# Reading a nanobody interface on a DUF424 protein

How can a binder grip a surface where polar amides and histidines lie among aromatic and aliphatic side chains? Covering the greasy groups releases water favorably, but covering the polar ones strips away their hydrogen-bond partners. That was the problem posed by this site on a DUF424 domain-containing protein from unclassified Candidatus Micrarchaeota.

Target sequence: MKTTSARSDDMYLKLHEQGKDRVIALCDRELLGGIFKQGQLCLDLKKHRSFYEGELCTEEEAMPKLEGFASINAVGKKSISFLKKAGLLKGLGILIQGVPHAQVYRVKI

Starting nanobody: QVQLVESGGGLVQPGRSLRLSCAASGYSVFAYQHAWYRQAPGKQRELVASIDPAGMTIYADSVKGRFTISRDNGKNTVYLQMNSLKPEDTAVYYCNVAGGDYWGQGTQVTVSS

A model of the two together, with the target as the first chain:
Amino acid sequence: MKTTSARSDDMYLKLHEQGKDRVIALCDRELLGGIFKQGQLCLDLKKHRSFYEGELCTEEEAMPKLEGFASINAVGKKSISFLKKAGLLKGLGILIQGVPHAQVYRVKI
Amino acid sequence: QVQLVESGGGLVQPGRSLRLSCAASGYSVFAYQHAWYRQAPGKQRELVASIDPAGMTIYADSVKGRFTISRDNGKNTVYLQMNSLKPEDTAVYYCNVAGGDYWGQGTQVTVSS
Repeated sequence: MKTTSARSDDMYLKLHEQGKDRVIALCDRELLGGIFKQGQLCLDLKKHRSFYEGELCTEEEAMPKLEGFASINAVGKKSISFLKKAGLLKGLGILIQGVPHAQVYRVKI
Repeated sequence: QVQLVESGGGLVQPGRSLRLSCAASGYSVFAYQHAWYRQAPGKQRELVASIDPAGMTIYADSVKGRFTISRDNGKNTVYLQMNSLKPEDTAVYYCNVAGGDYWGQGTQVTVSS
């Protein structure tokens, strides 16, 4: 659809399924392959590329794909902002070298 | 019902290894963050290691390079490999799953010279 004008806002979205559980990985486009450290915390998006590198989506394209999630693992300001707009997340999660990382669980087990 | 059952603790000499297991039931470990905590007598419970759905890990400074957290989604089990054990590692070790705030009953690790 509108691919060129929306590229800076795109997120990687990858669906991981095992049985009835759906885990959604979200990562700001520009962050994939990066390594971010602060204190004892390390967000290594190079080592974990395969978990996050899915399809590139705008917010509009991503919203219907969130249906039925067990958990969402999100990295980056854009991905976090998207989840906040969707009503799924408050705050920014944990900041590692200025990069927010958050996890959302649909239902407490 | 969610249950977490730790095993693999014991009495060992310094420098030896132990592997702790946390067998989960009632949910899939695949979708949730897990952690090992430990508590020595007279001390606060402290985080030892955690692993999230992406496979990203965090370790306490005191165990980095010696302990490894891992999971086997097929066996629905989380592990803590503990190498080069020291007397300071003596504690009850607890498995925890985020999201539901469930804990196992703990397994005792004693490292004695």

All structures and outcomes below came from computation and remain unverified by experiment. Each variant was built on and compared with the baseline, the best design so far. Numbering runs sequentially along each chain, without an antibody scheme, and edits always refer to the binder.

## 1. Asp52Met

Asp52, in CDR2, hydrogen-bonded to the target's Asn73. The Asp52Met variant was predicted to bind less tightly than the baseline. Methionine rested against the target's Gln103, which lost its hydrogen bond from binder Gln33. A nonpolar chain probably suited these amides poorly.

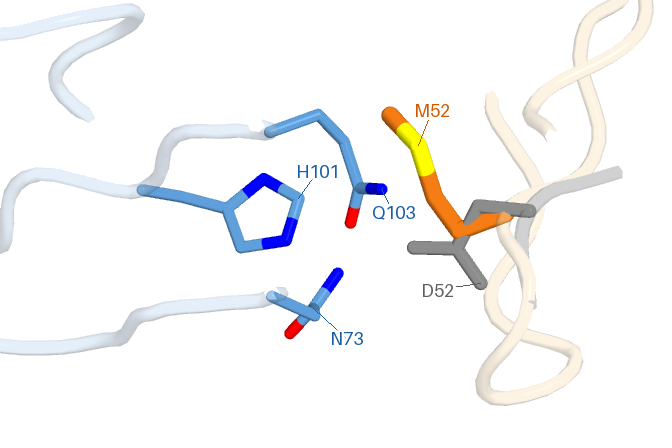
Asp52Met beside target Asn73, His101 and Gln103, with the old side chain gray, the new one orange and target residues blue. These views use one predicted model apiece and draw its polar contacts as dashes; the description keeps to bonds found in a majority of the models.

## 2. Gln33Glu and His34Asn

In CDR1, Gln33 hydrogen-bonded to the target's Gln103 and, through its backbone, to Tyr105. His34 had no steady target contact. Predicted target engagement improved, and both edits entered the baseline.

Glu33 kept only the backbone bond, and Asn34 still made no steady contact. Binder Tyr32 gained a hydrogen bond to the backbone of target Val107, while binder Phe30 lost touch with Glu17. The loop may have settled differently, but neither edit could be credited alone.

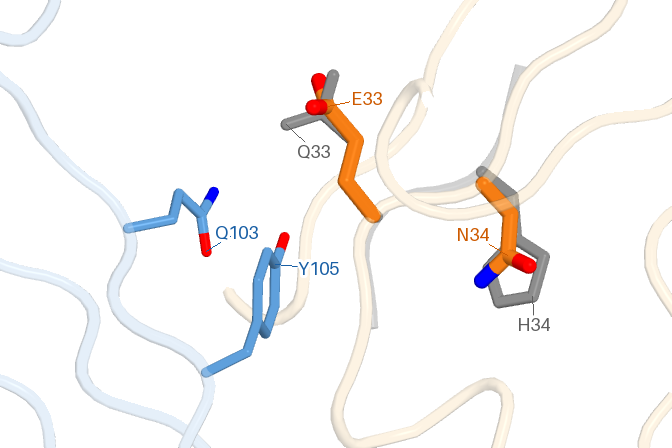
Gln33Glu and His34Asn with target Gln103 and Tyr105.

## 3. Asp52Met on the new baseline

Asp52 now hydrogen-bonded to both Asn73 and Gln103 of the target. With methionine in its place, modelled binding suffered. Met52 lay against the target's His101 and replaced neither bond, again suggesting a position that needed polarity.

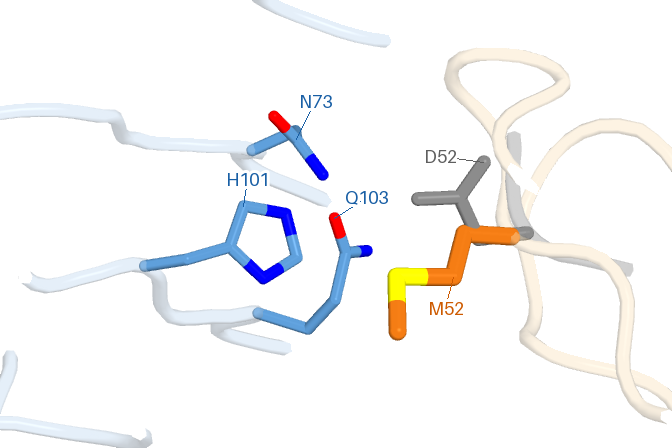
Asp52Met with target Asn73, His101 and Gln103.

## 4. Met56Ala and Val97Phe

Met56, in CDR2, lay against the target's Leu43, His48 and Tyr52, while Val97, in CDR3, touched its Ile109. The pair of edits was predicted to destabilize the complex. Ala56 reached only His48, and Phe97 found no partner beyond Ile109. Lost hydrophobic packing at 56 was a plausible cause, though the larger ring at 97 could have contributed.

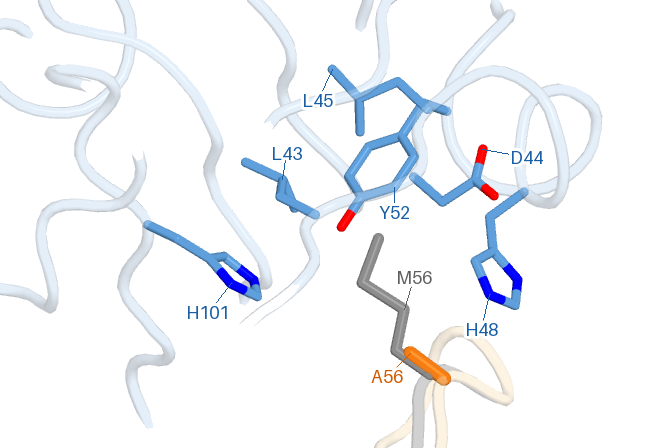
Met56Ala with nearby target residues, including Leu43, His48 and Tyr52.

## 5. Tyr32His and Asp52Asn

Tyr32 touched the target's Tyr105 and Ile109 and hydrogen-bonded to its Val107 backbone. Asp52 bonded to target Asn73 and Gln103. This variant was expected to bind about as well as the baseline, and it was not carried forward.

His32 kept the packing but lost the hydrogen bond, and Asn52 only grazed the target's Asn73, His101 and Gln103. The tie could have reflected two harmless edits or two opposing effects.

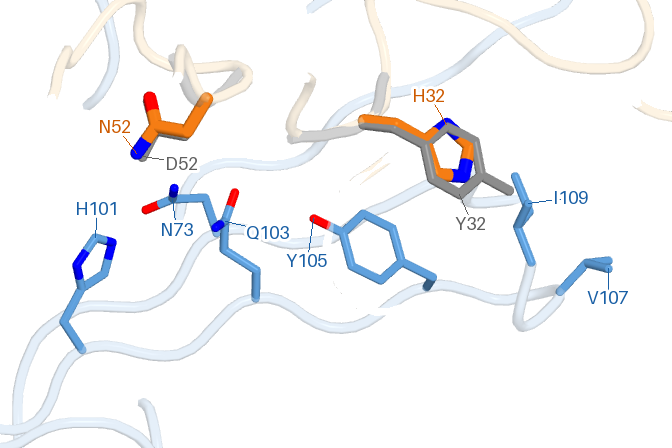
Tyr32His and Asp52Asn with target Asn73, His101, Gln103, Tyr105, Val107 and Ile109.

## 6. Phe30Leu

Phe30, in CDR1, sat against the target's His16, Gln18 and Val23. Leucine sharply reduced predicted engagement. It lost His16 and only brushed the other two. Hydrophobicity alone seemed insufficient here, perhaps because a broad, flat ring was needed to span these strand residues.

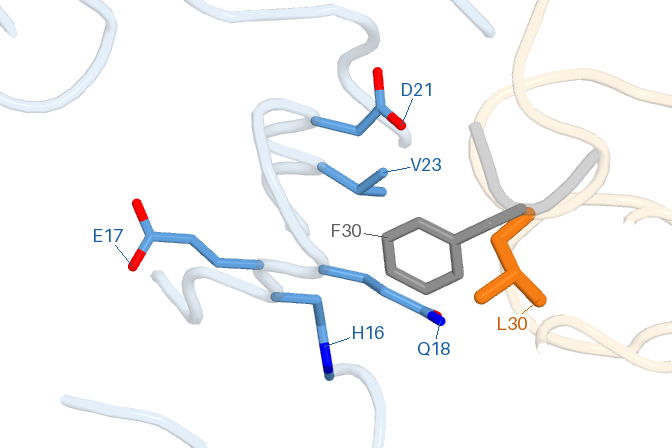
Phe30Leu with target His16, Glu17, Gln18, Asp21 and Val23.

## 7. Met56Asp

Met56 covered the target's Leu43, His48 and Tyr52. With aspartate there, computed binding weakened. Asp56 hydrogen-bonded to His48 but left Leu43 and Tyr52, and binder Asp52 lost its bond to target Asn73. The new polar contact apparently could not repay the loss of a long hydrophobic chain.

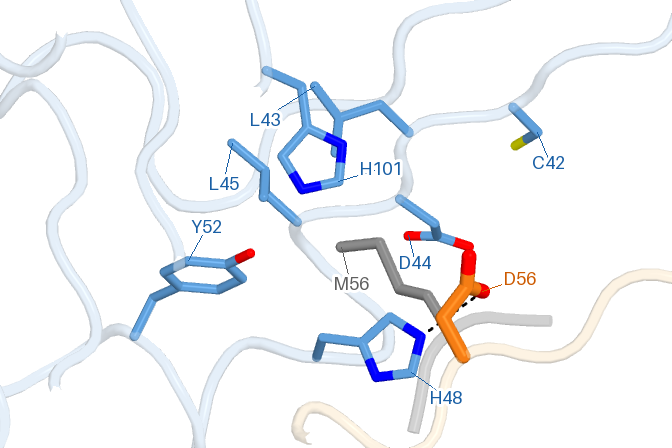
Met56Asp with nearby target residues, including Leu43, His48 and Tyr52.

## 8. Glu33Gln and Pro53Tyr

Glu33 made a backbone hydrogen bond to the target's Tyr105, and Pro53, in CDR2, touched its Gln103. The edits were predicted to destabilize the complex severely. The binder could no longer be placed reliably, so no contacts could be read. Glutamine at 33 had been compatible with the starting complex, which cast suspicion on the bulky tyrosine without isolating it.

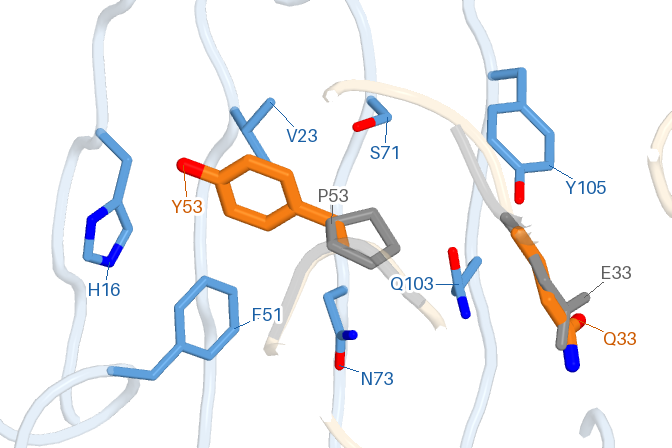
Pro53Tyr and Glu33Gln with target residues including Val23, Asn73, Gln103 and Tyr105.

## 9. Asp52Leu

Asp52 held its hydrogen bonds to the target's Asn73 and Gln103. The leucine variant was expected to bind less tightly than the baseline. Leu52 merely leaned on Gln103. Because leucine branches much as aspartate does, the result pointed more to missing polarity than to shape.

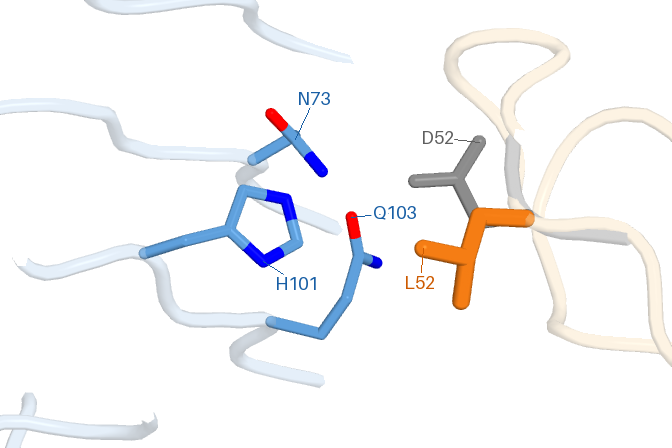
Asp52Leu with target Asn73, His101 and Gln103.

## 10. Asp52Asn

This edit alone turned the carboxylate that bonded to target Asn73 and Gln103 into an amide. Predicted engagement improved, and Asn52 joined the baseline.

Asn52 made only glancing contact with the target's Asn73, His101 and Gln103, so contacts did not explain the gain. Perhaps a neutral polar group cost less to remove from water than a charged one. The result also suggested that Tyr32His had cancelled this benefit in variant 5.

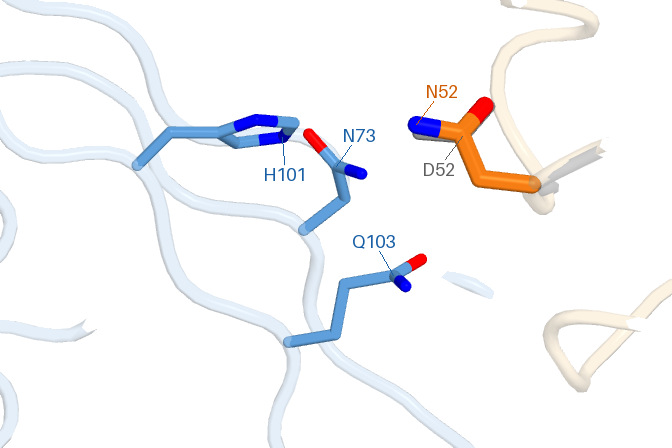
Asp52Asn with target Asn73, His101 and Gln103.

## 11. Phe30Tyr

Phe30 still spanned the target's His16, Gln18 and Val23. When it gained a hydroxyl, modelled binding suffered. Tyr30 kept only Gln18. The hydroxyl may have lacked room or a partner, displacing the ring. With the leucine result, this suggested a close fit to phenylalanine.

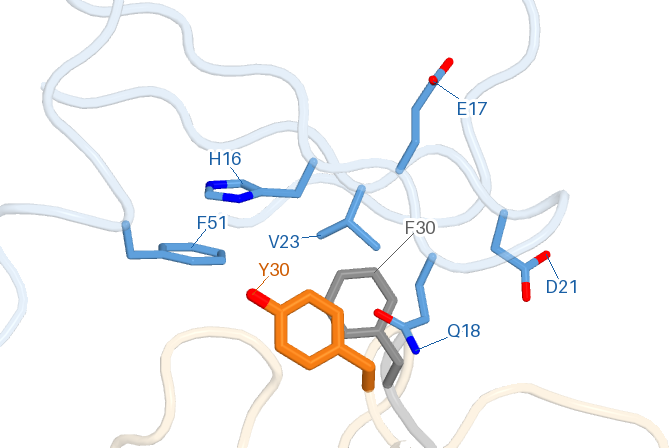
Phe30Tyr with nearby target residues, including His16, Gln18 and Val23.

## 12. Pro53Gly

Pro53 rested against the target's Gln103. Glycine was predicted to destabilize the complex greatly. Gly53 scarcely reached the target's Phe51, Asn73 and Gln103, and binder Ala54 lost its backbone hydrogen bond to His48. Removing the side chain probably left a gap and loosened the loop.

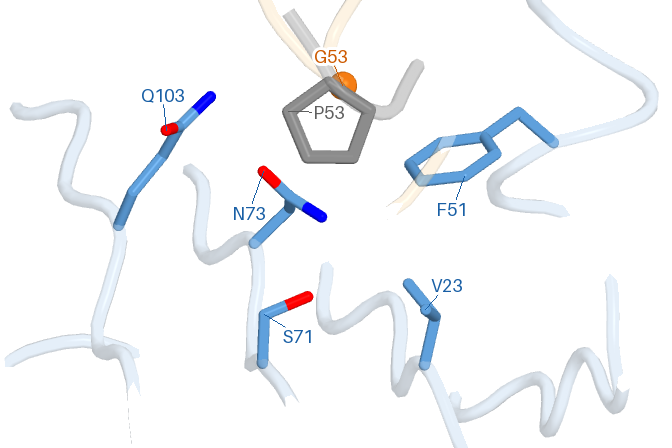
Pro53Gly with target Val23, Phe51, Ser71, Asn73 and Gln103.

## 13. Ala54Tyr

Ala54, in CDR2, nestled against the target's Phe51 and Tyr52, with its backbone bonded to His48. The Ala54Tyr variant was expected to bind far less tightly than the baseline. No trustworthy binding arrangement emerged. A methyl group already meeting two rings probably left no room for a third ring.

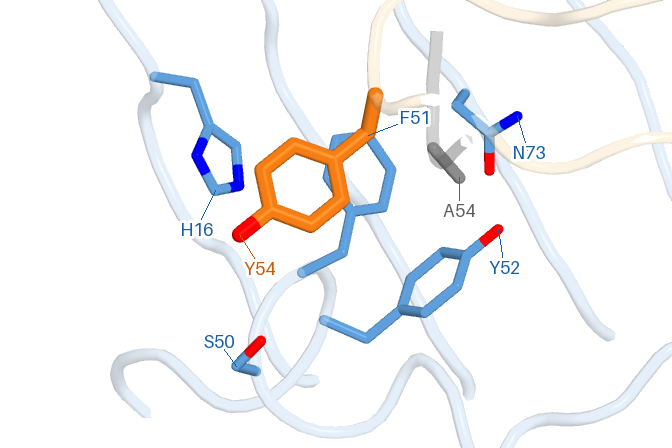
Ala54Tyr with target His16, Ser50, Phe51, Tyr52 and Asn73.

## 14. Asn52Gln

Asn52 lightly touched the target's Asn73, His101 and Gln103. Lengthening it by one carbon reduced predicted engagement. Gln52 hydrogen-bonded to His101 and lay against Gln103, while binder Pro53 traded its Gln103 contact for target Asn73. The longer chain may have crowded its neighbor, outweighing the added bond.

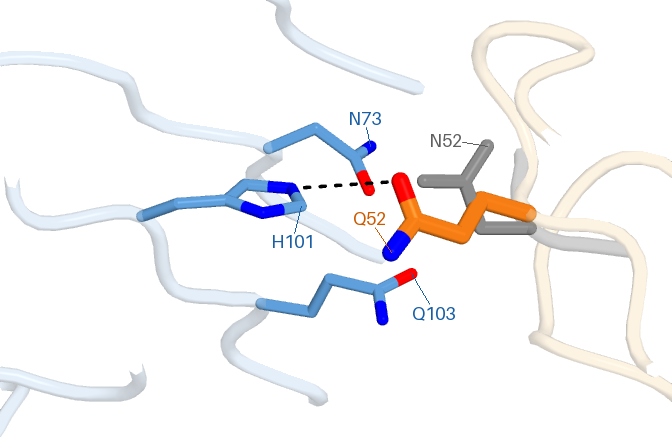
Asn52Gln with target Asn73, His101 and Gln103.

## 15. Phe30Tyr and Asn52Asp

Phe30 covered the target's His16, Gln18 and Val23, and Asn52 skimmed its Asn73, His101 and Gln103. With both edits, computed binding fell steeply. Tyr30 kept just a faint contact with Val23. Asp52 regained its bond to target Asn73, but binder Pro53 lost Gln103. Each new residue had already fared worse in a single-edit comparison, so both probably contributed.

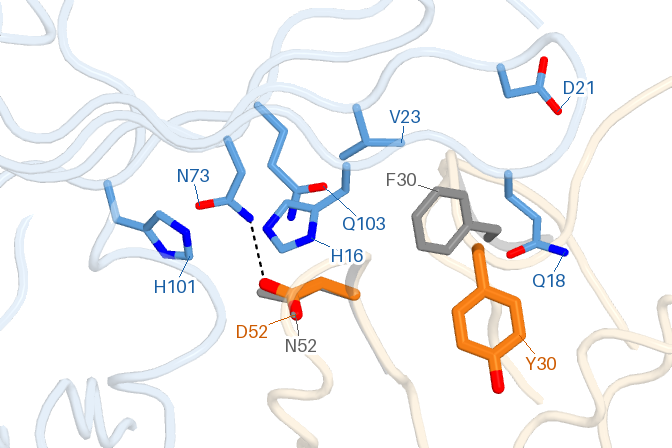
Phe30Tyr and Asn52Asp with target residues including His16, Gln18, Val23, Asn73 and Gln103.

## 16. Pro53Leu

Pro53 had target Gln103 as its only steady partner. Leucine was predicted to stabilize the complex, and this variant became the baseline.

Leu53 reached the target's Val23, Ser71, Ile72, Asn73 and Gln103, and its backbone hydrogen-bonded to Gln103. Binder Phe30 also gained contact with Glu17 and Asp21. Leucine seemed to fill a hollow that proline only partly occupied, and it supplied a backbone NH, which proline lacks. Glycine had that NH too, so filling the space probably mattered.

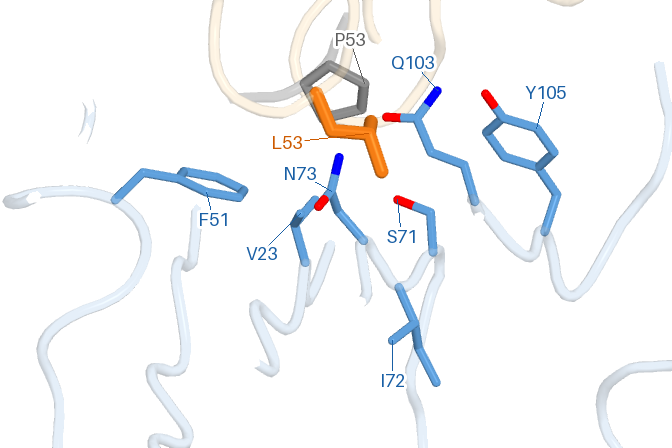
Pro53Leu with target Val23, Phe51, Ser71, Ile72, Asn73, Gln103 and Tyr105.

## What this target wants from a binder

The best design carried Gln33Glu, His34Asn, Asp52Asn and Pro53Leu. It was predicted to bind far better than the starting nanobody, with a confidently modelled interface.

Final sequence: QVQLVESGGGLVQPGRSLRLSCAASGYSVFAYENAWYRQAPGKQRELVASINLAGMTIYADSVKGRFTISRDNGKNTVYLQMNSLKPEDTAVYYCNVAGGDYWGQGTQVTVSS

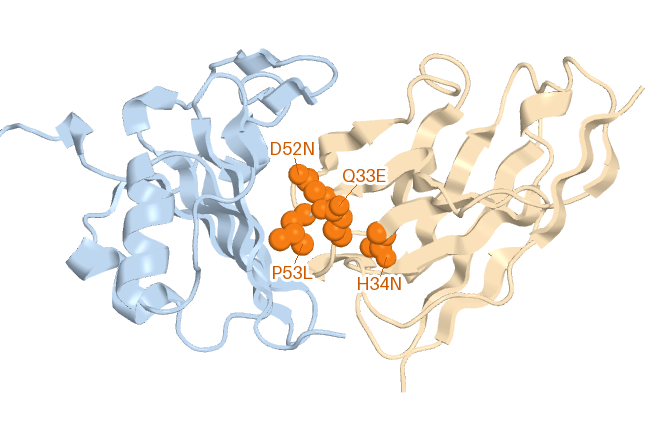
The final complex, with the target pale blue, the binder pale orange and side chains that differ from the start as orange spheres.

In CDR1, the predictions favored phenylalanine at 30, across the target's His16, Gln18 and Val23, and probably tyrosine at 32, beside its Tyr105 and Ile109. Glu33 and Asn34 were favored as a pair, with Glu33 bonding to target Gln103 and Tyr105 in the final model.

In CDR2, they favored a short, neutral amide at 52, a medium aliphatic chain at 53, a small residue at 54 and a long hydrophobic chain at 56. Binder Val2, Tyr27, Val97 and Tyr102 also gathered around target Ile109, though none was tested alone.

The predictions argued against leucine or tyrosine at 30, nonpolar or longer chains at 52, glycine and possibly tyrosine at 53, bulk at 54 and a short acid at 56. At 52 and 56, a new side-chain hydrogen bond did not make up for an apparently poorer fit.